The target was a PEBP family protein from Caenispirillum salinarum, possibly a single domain of it: MHITSDAIKPGGELPQRYSKDDRAFSPPVSWSGVPAGTKELVLVMEQTTPATQPPHVHWCVYGMAPGMSGLPEGIMSQTDPDDLPIEQAKGDAGKTGYDAPVGTISKRLDLRLRLLALDRTLDLAPGADAHAVIEAAEAAAKDEAELSFHYTRAP

The starting binder was a 122-residue nanobody (VHH): QVQLQESGGGLVQAGDSLRLSCTTSGSVDILVILGWFRQAPGEEREFGASIFHNRKAKYADSVKGRFTISRDNAKNTVYLQMNSLKAEDTAVYYCAATLGMTLRSVSEVHYWGQGTQVTVSS

A model of the two together, with the target as the first chain:
């Protein structure tokens, strides 16, 4: 299973467009090679600096059909997410959906997108807590793909 | 390969209820959205209702409040519960499926069923 983004190169920088320092759009995401027998997909964006347990979660999308191959840019900004075949989790700040990173000058944020292919559906309510979604997804995951990147606010 | 098979059509009186079923078979895991379209005599085929994998449902204004779409993923079956039927609901009802992210028009449909006739007498 492989995950990519037209906007983010592996080990590259997240464009400011997808940060709170600019438009705060959700990034475009694409994937392939979903294993046969997958019942649900979950996508998570995590911040890995500082190293906390659990990691800080910027975005968690769940309830996705195994036939899906990606997500468009700007889900909440350009499209009503209720019109898409997805659910978005509620983060620690009480925000449902993409909580864009924000930078401090001279401070690098390390980030990753994780796609989890599940052997069962999670059967979680709309707007579930992101950590509950991730814990359940990790317990059901049969395959996983990762895209690592970083963000630094330009001076 | 995906196959869609409708059942449950028939002749009913205005005010009656009817439940349509659509069973999917083959490579069903690739399907993103399932739904129902209908075609009245002399009309174009038009959107009725759709349901996402996560069970969110969308409806055309003409059927909202009277029709309910649901799905049973264990049985690979989608249902259309039609209540308070009217003569203008007379149509061939088609089960439809898409590999895309939206299902509102015929151009978005990747797989069609054969259709089932619903006739509502006044």

The site lay on the target's loops, mainly the stretch around A65, G67 and M68 and a second stretch where the hydrophobic L84 and P85 sit between the acidic D82, D83 and E87. Numbering runs sequentially along each chain, not by an antibody scheme. At the outset, the nanobody's CDR1 lay near target K39 and G67, CDR2 ran along the acidic stretch, and CDR3 reached target M68, L84 and P85. All structures and outcomes here were computed, so every statement about binding is a prediction from a modeled interface, not a measurement. Each step was built on, and compared with, the best design so far, which I call the template.

Step 1 combined L99Q and M101L in CDR3 and was predicted to improve binding. Neither leucine nor glutamine at 99 kept a stable contact with the target. At 101, leucine rested against target M68, L84 and P85, just as methionine had. Leucine is less flexible and may cover that hydrophobic patch at a smaller entropic cost, but neither replacement was tested alone. The salt bridge from binder D29 to target K39 disappeared, yet the design came out ahead and became the template.

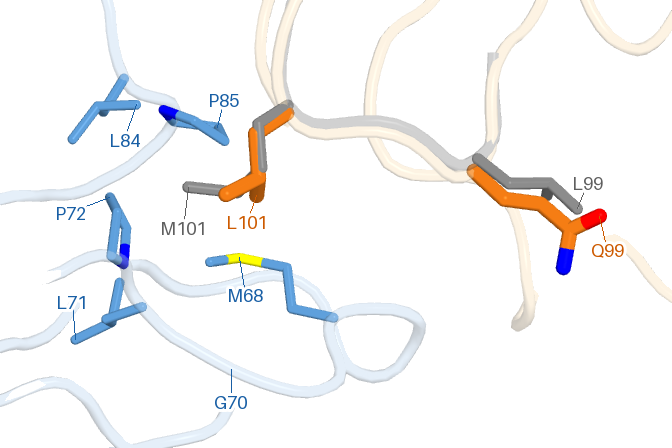
M101L and L99Q are shown with target M68, L71, P72, L84 and P85, with old side chains in gray, new ones in orange and target residues in blue. These views use one predicted model apiece and draw its polar contacts as dashes; the text counts only contacts that most of the models share.

Step 2 paired N54Y in CDR2 with L101F in CDR3, and was predicted to impair binding severely. Binder N54 had hydrogen-bonded to target E87 and the backbone of I86. Tyrosine traded those bonds for contact with target Y62, G63, E87 and L124, including a hydrogen bond to the L124 backbone. Phenylalanine at 101 kept target M68 and P85 but lost L84. Either loss could have mattered, and the pair was dropped.

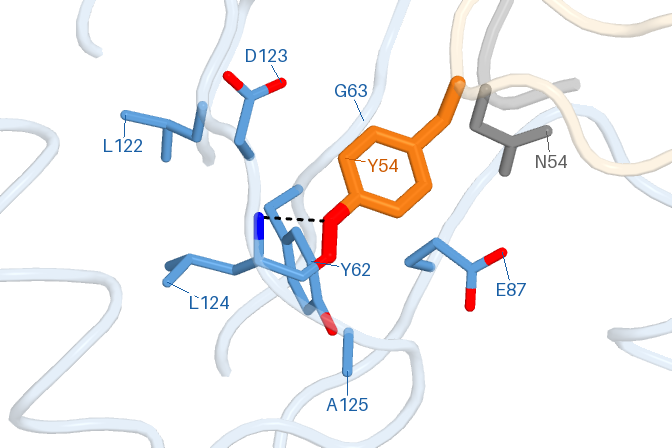
N54Y is shown with target Y62, G63, E87 and L124.

In step 3, D29F in CDR1 and F52M in CDR2 were together predicted to impair binding. The backbone of binder D29 had hydrogen-bonded to that of target G67, whereas phenylalanine found no lasting partner. Methionine at 52 still lay against target D83, L84 and P85, though perhaps less snugly than a flat ring. Binder H53 also lost its hydrogen bond to the target K39 backbone. The template stayed as it was.

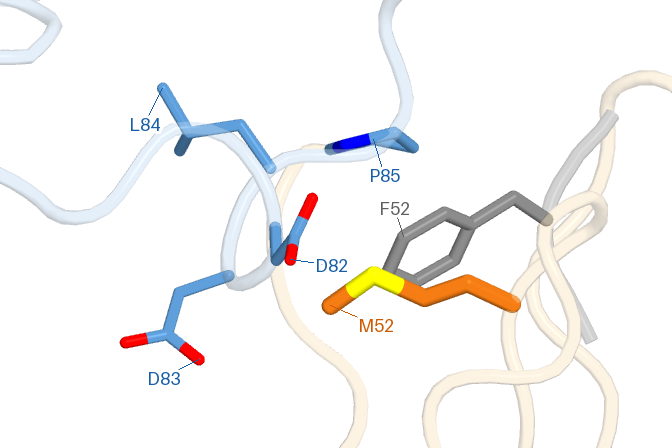
F52M is shown beside target D82, D83, L84 and P85.

Step 4 made D29L alone, which was predicted to impair binding greatly. Leucine touched target K39 and P66, but the backbone bond to G67 was gone. Binder H53 exchanged its bond to the target K39 backbone for bonds to the G63 and A65 backbones and contact with P85, while binder N54 stopped packing against target E87. The new contacts apparently did not repay the lost ones, and the replacement was not kept.

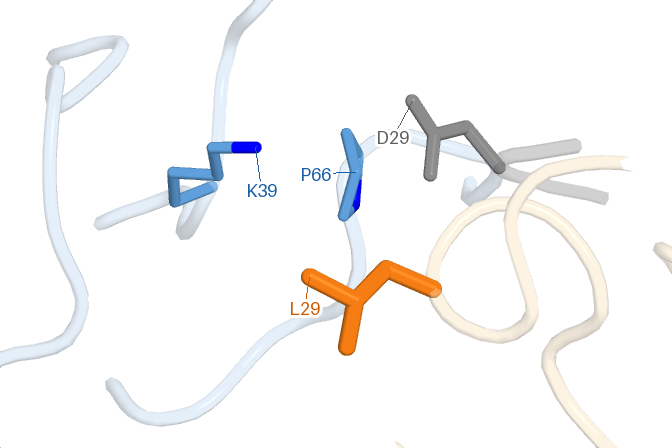
D29L is shown near target K39 and P66, with the old binder laid onto the new pose.

Step 5 brought I30L in CDR1 and K56Y in CDR2, which were predicted to impair binding sharply. The complex could not be modeled with confidence, so there were no new contacts to read. In the template, I30 only grazed target G67, while K56 hydrogen-bonded to the target backbone at P81, L84 and I86. A lysine amine can serve several carbonyls at once in a way tyrosine cannot, which makes K56Y the likelier cause, though unproven. Both were discarded.

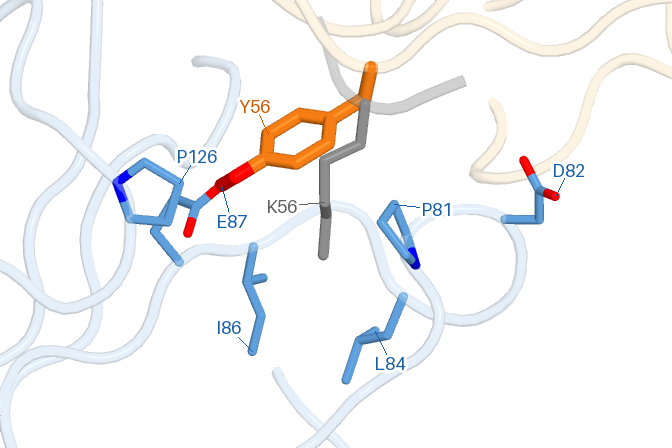
K56Y is shown with target P81, D82, L84, I86 and E87.

F52R in CDR2 and L101V in CDR3 made up step 6, and were predicted to impair binding heavily. No reliable pose emerged. Binder F52 and L101 had both covered target L84 and P85, with F52 also reaching target D83 and L101 target M68. Putting a charge on that nonpolar surface while shortening the other side chain plausibly undermined the shared patch. The template was retained.

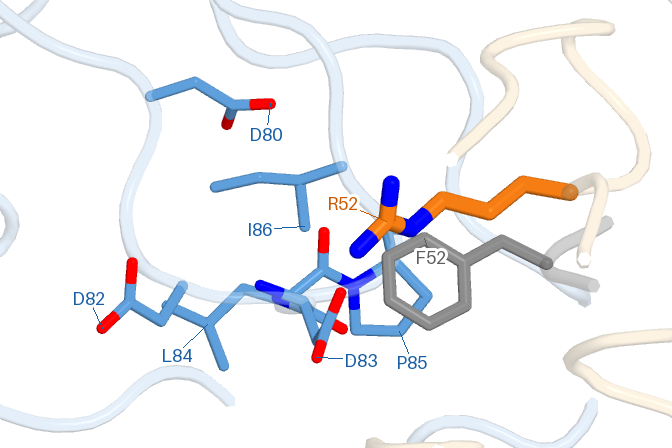
F52R is shown with target D80, D82, D83, L84 and P85.

Step 7 changed neighboring CDR2 residues, H53F and N54D, and was also predicted to impair binding by a wide margin. The binder's placement was uncertain, so only the old contacts offer clues. Binder H53 had touched target A65 and bonded to the K39 backbone, and a phenylalanine side chain cannot make such a bond. Aspartate at 54 would lose asparagine's donor group and put a negative charge beside target E87. Neither replacement went forward.

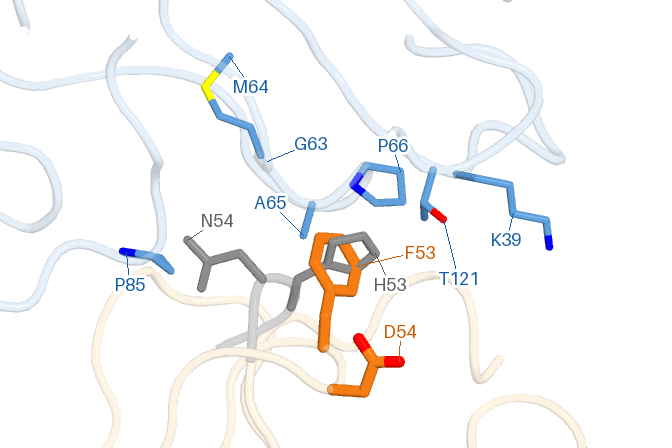
H53F and N54D are shown with target K39, G63, A65 and P85.

Step 8 was the single replacement F52N, predicted to impair binding strongly. Where the ring had spanned target D83, L84 and P85, asparagine reached only P85. Nearby, binder N54 swapped its hydrogen bond with target E87 for one to the G63 backbone, and binder K56 gained a salt bridge to target E87. Those polar gains did not rescue the design, suggesting that position 52 needs a broad nonpolar face. Phenylalanine stayed.

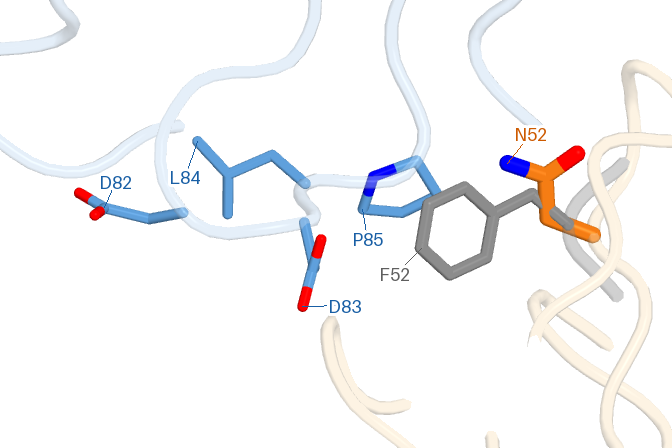
F52N is shown against target D82, D83, L84 and P85.

In step 9, N54F and K56R in CDR2 were predicted to impair binding markedly. Phenylalanine lay against target E40, Y62, G63 and E87, without asparagine's hydrogen bonds. Arginine left the target backbone at P81, L84 and I86 for that of T79, and formed salt bridges with target D80 and E87. Binder K58 also paired with target D80 while losing its bond to the D82 backbone. Extra salt bridges look attractive, but they may have been poor substitutes for the original backbone bonds. The pair was rejected.

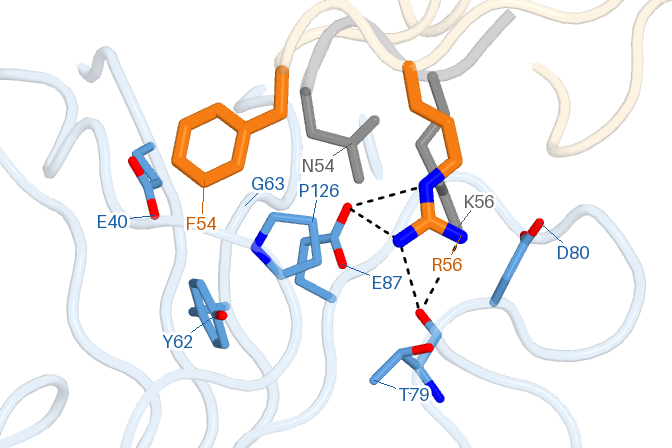
N54F and K56R are shown with target E40, Y62, G63, T79, D80 and E87.

Step 10 tested L101F by itself, and it was predicted to impair binding severely. Leucine had contacted target M68, L84 and P85, whereas the ring met M68 and G70. Since phenylalanine is also hydrophobic, the trouble was probably size or shape. This replacement could have been enough to sink step 2, which leaves the effect of N54Y unresolved. Leucine remained in the template.

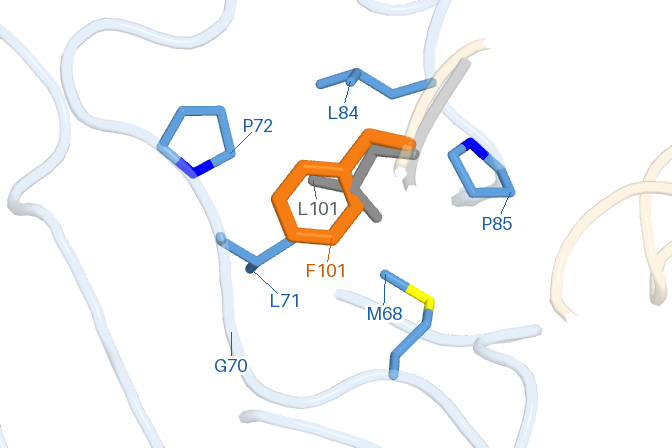
L101F is shown with target M68, G70, L84 and P85.

Step 11, D29A in CDR1, was predicted to leave binding essentially unchanged. Alanine only brushed target P66 and G67, and the backbone hydrogen bond to G67 was absent. Both the aspartate's charge and that bond therefore seemed dispensable, so their loss alone cannot explain step 4. More likely, leucine's bulk was awkward in that setting. The template kept D29.

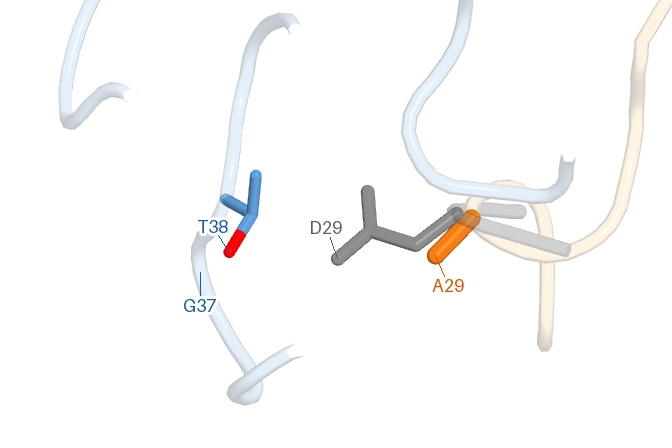
D29A is shown near target G37 and T38.

Step 12 joined D29I in CDR1 with L101A in CDR3, and the pair was predicted to impair binding greatly. There was no trustworthy pose to inspect. Alanine would remove most of the side chain that had covered target M68, L84 and P85, while isoleucine would add branched bulk where D29 had met target G67. Either could have contributed, and neither was kept.

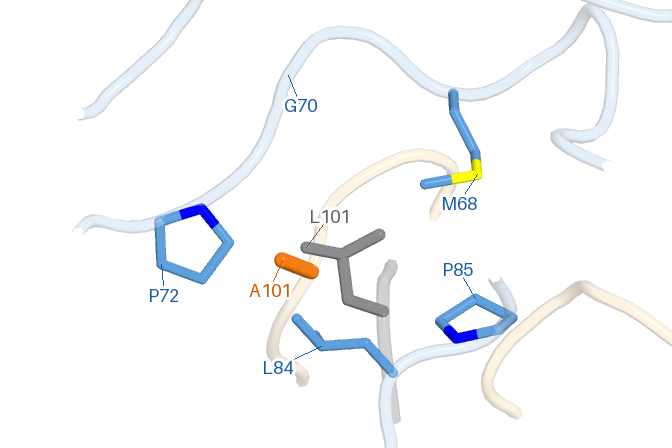
L101A is shown with target M68, P72, L84 and P85.

Step 13 introduced G100K in CDR3 and was predicted to improve binding. Neither glycine nor lysine made a persistent contact with the target, so the contacts do not explain the gain. Replacing glycine might have steadied the loop next to binder L101, or the positive charge might have suited the acidic site at a distance, but both ideas are conjecture. K100 entered the template.

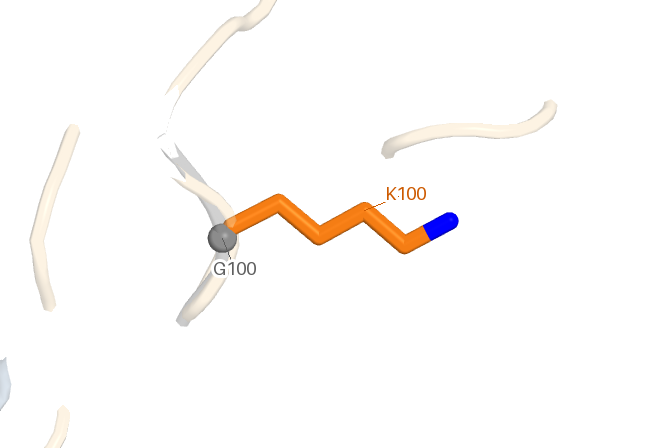
G100K is shown with no target residue close enough to be drawn.

In step 14, K56N in CDR2 and L101V in CDR3 were predicted to impair binding heavily. In this template, K56 had formed a salt bridge with target D82 and bonded to the L84 and I86 backbones, while the shorter asparagine bonded only to target E87. Valine at 101 held on to target P85 but lost M68 and L84. Binder K58 also lost a salt bridge to target D82. Polar and nonpolar contacts suffered together, so the blame cannot be divided, and the template stood.

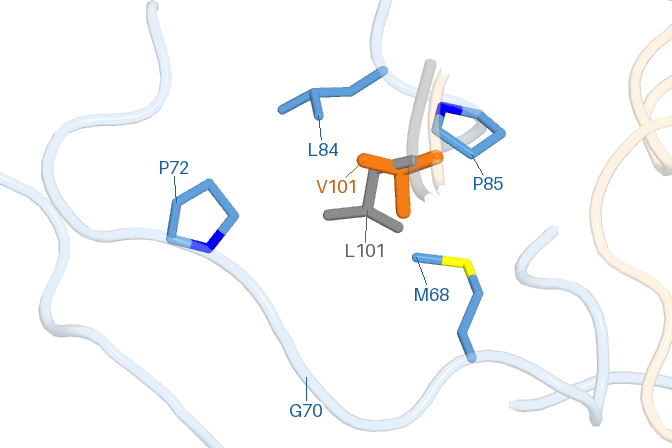
L101V is shown with target M68, G70, P72, L84 and P85.

Step 15 combined D29L and V32P in CDR1 and was predicted to improve binding. Binder D29 had bonded to the target backbone at G37 and G67, whereas leucine settled against target V34, P66 and G67. Proline kept valine's contacts with target G67, M68 and P85 and added A65. The binder also moved on the target: its I30 gained contact with target P66 and a backbone-to-backbone bond with G67, and its I33 reached target P85. In exchange, binder H53 lost its bond to target K39, and binder N54 its bonds to target I86 and E87.

D29L alone had fared badly in step 4, so context evidently mattered. Proline may have shaped the loop so that leucine could reach a better nonpolar surface. However, V32P was never tried alone, and the template had also acquired K100 in between. Both replacements were carried forward.

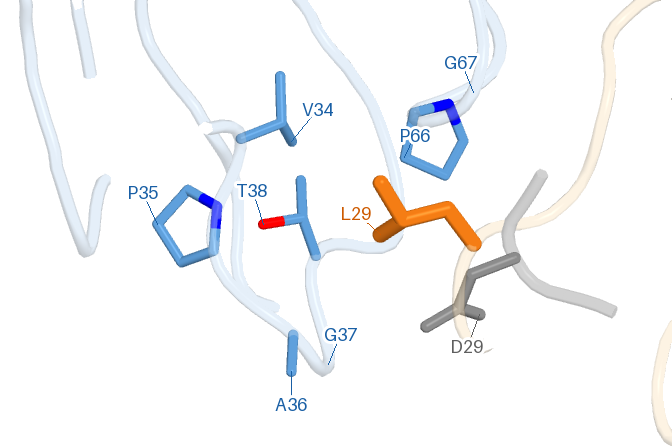
D29L is shown with target V34, G37, P66 and G67.

Step 16 made V28T and P32N in CDR1, which were predicted to impair binding sharply. The model gave no dependable placement. Binder V28 had rested on target A36, and binder P32 on target A65, G67, M68 and P85. Both replacements put polar groups at largely nonpolar contacts, and asparagine would also release proline's backbone restraint. Any of this might explain the result, and the pair was dropped.

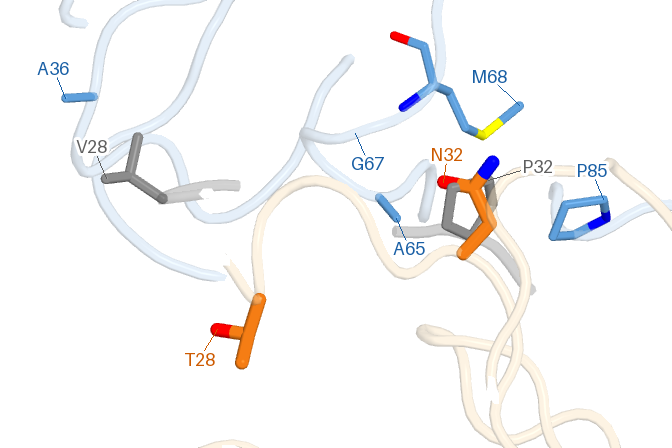
P32N and V28T are shown with target A36, A65, G67, M68 and P85.

The best design overall came from step 15. It carried D29L, V32P, L99Q, G100K and M101L, and was predicted to bind far better than the starting nanobody, with a confidently modeled interface.

Its sequence was: QVQLQESGGGLVQAGDSLRLSCTTSGSVLILPILGWFRQAPGEEREFGASIFHNRKAKYADSVKGRFTISRDNAKNTVYLQMNSLKAEDTAVYYCAATQKLTLRSVSEVHYWGQGTQVTVSS

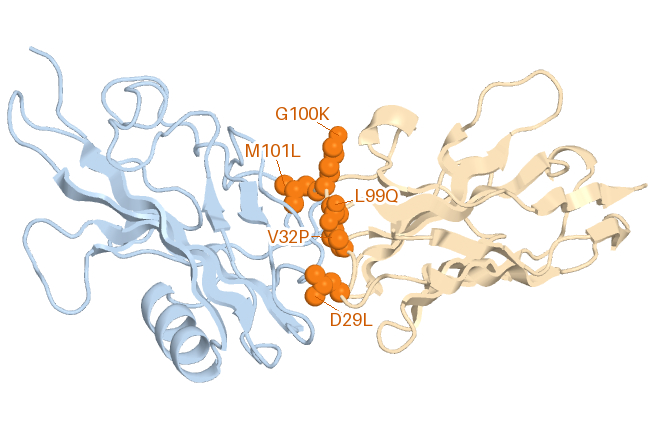
The whole final complex is shown with the target in pale blue, the binder in pale orange and the side chains that differ from the start as orange spheres.

Taken together, the predictions favored well-fitted nonpolar cover over target M68, L84 and P85. Leucine was the best residue tried at binder 101, and in the final model it also reached target L71, P72, I75 and I86. Phenylalanine was favored at binder 52, lying across target D83, L84 and P85. In CDR1, the preferred set was the nonpolar V28, L29, I30, P32 and I33, spread over target V34, A36, A65 to M68 and P85, with leucine at 29 succeeding only in a design that also had P32 and K100.

Around that core, the favored design used polar side chains. Binder H53 bonded to the target G63 backbone, binder Q99 to the target backbone at G67 and S69, and binder K58 paired with target D83. Lysine was preferred to glycine at binder 100 despite making no direct contact. Binder N54 and K56 were not among the final contacts, but every design that replaced them did much worse, always alongside another replacement, so keeping them is the cautious choice.

The predictions argued most directly against phenylalanine at binder 101 and a small polar residue at 52. From paired replacements only, they also disfavored shrinking 101, placing a charge at 52, making 28 and 32 polar, and trading CDR2's hydrogen-bonding side chains for aromatic bulk.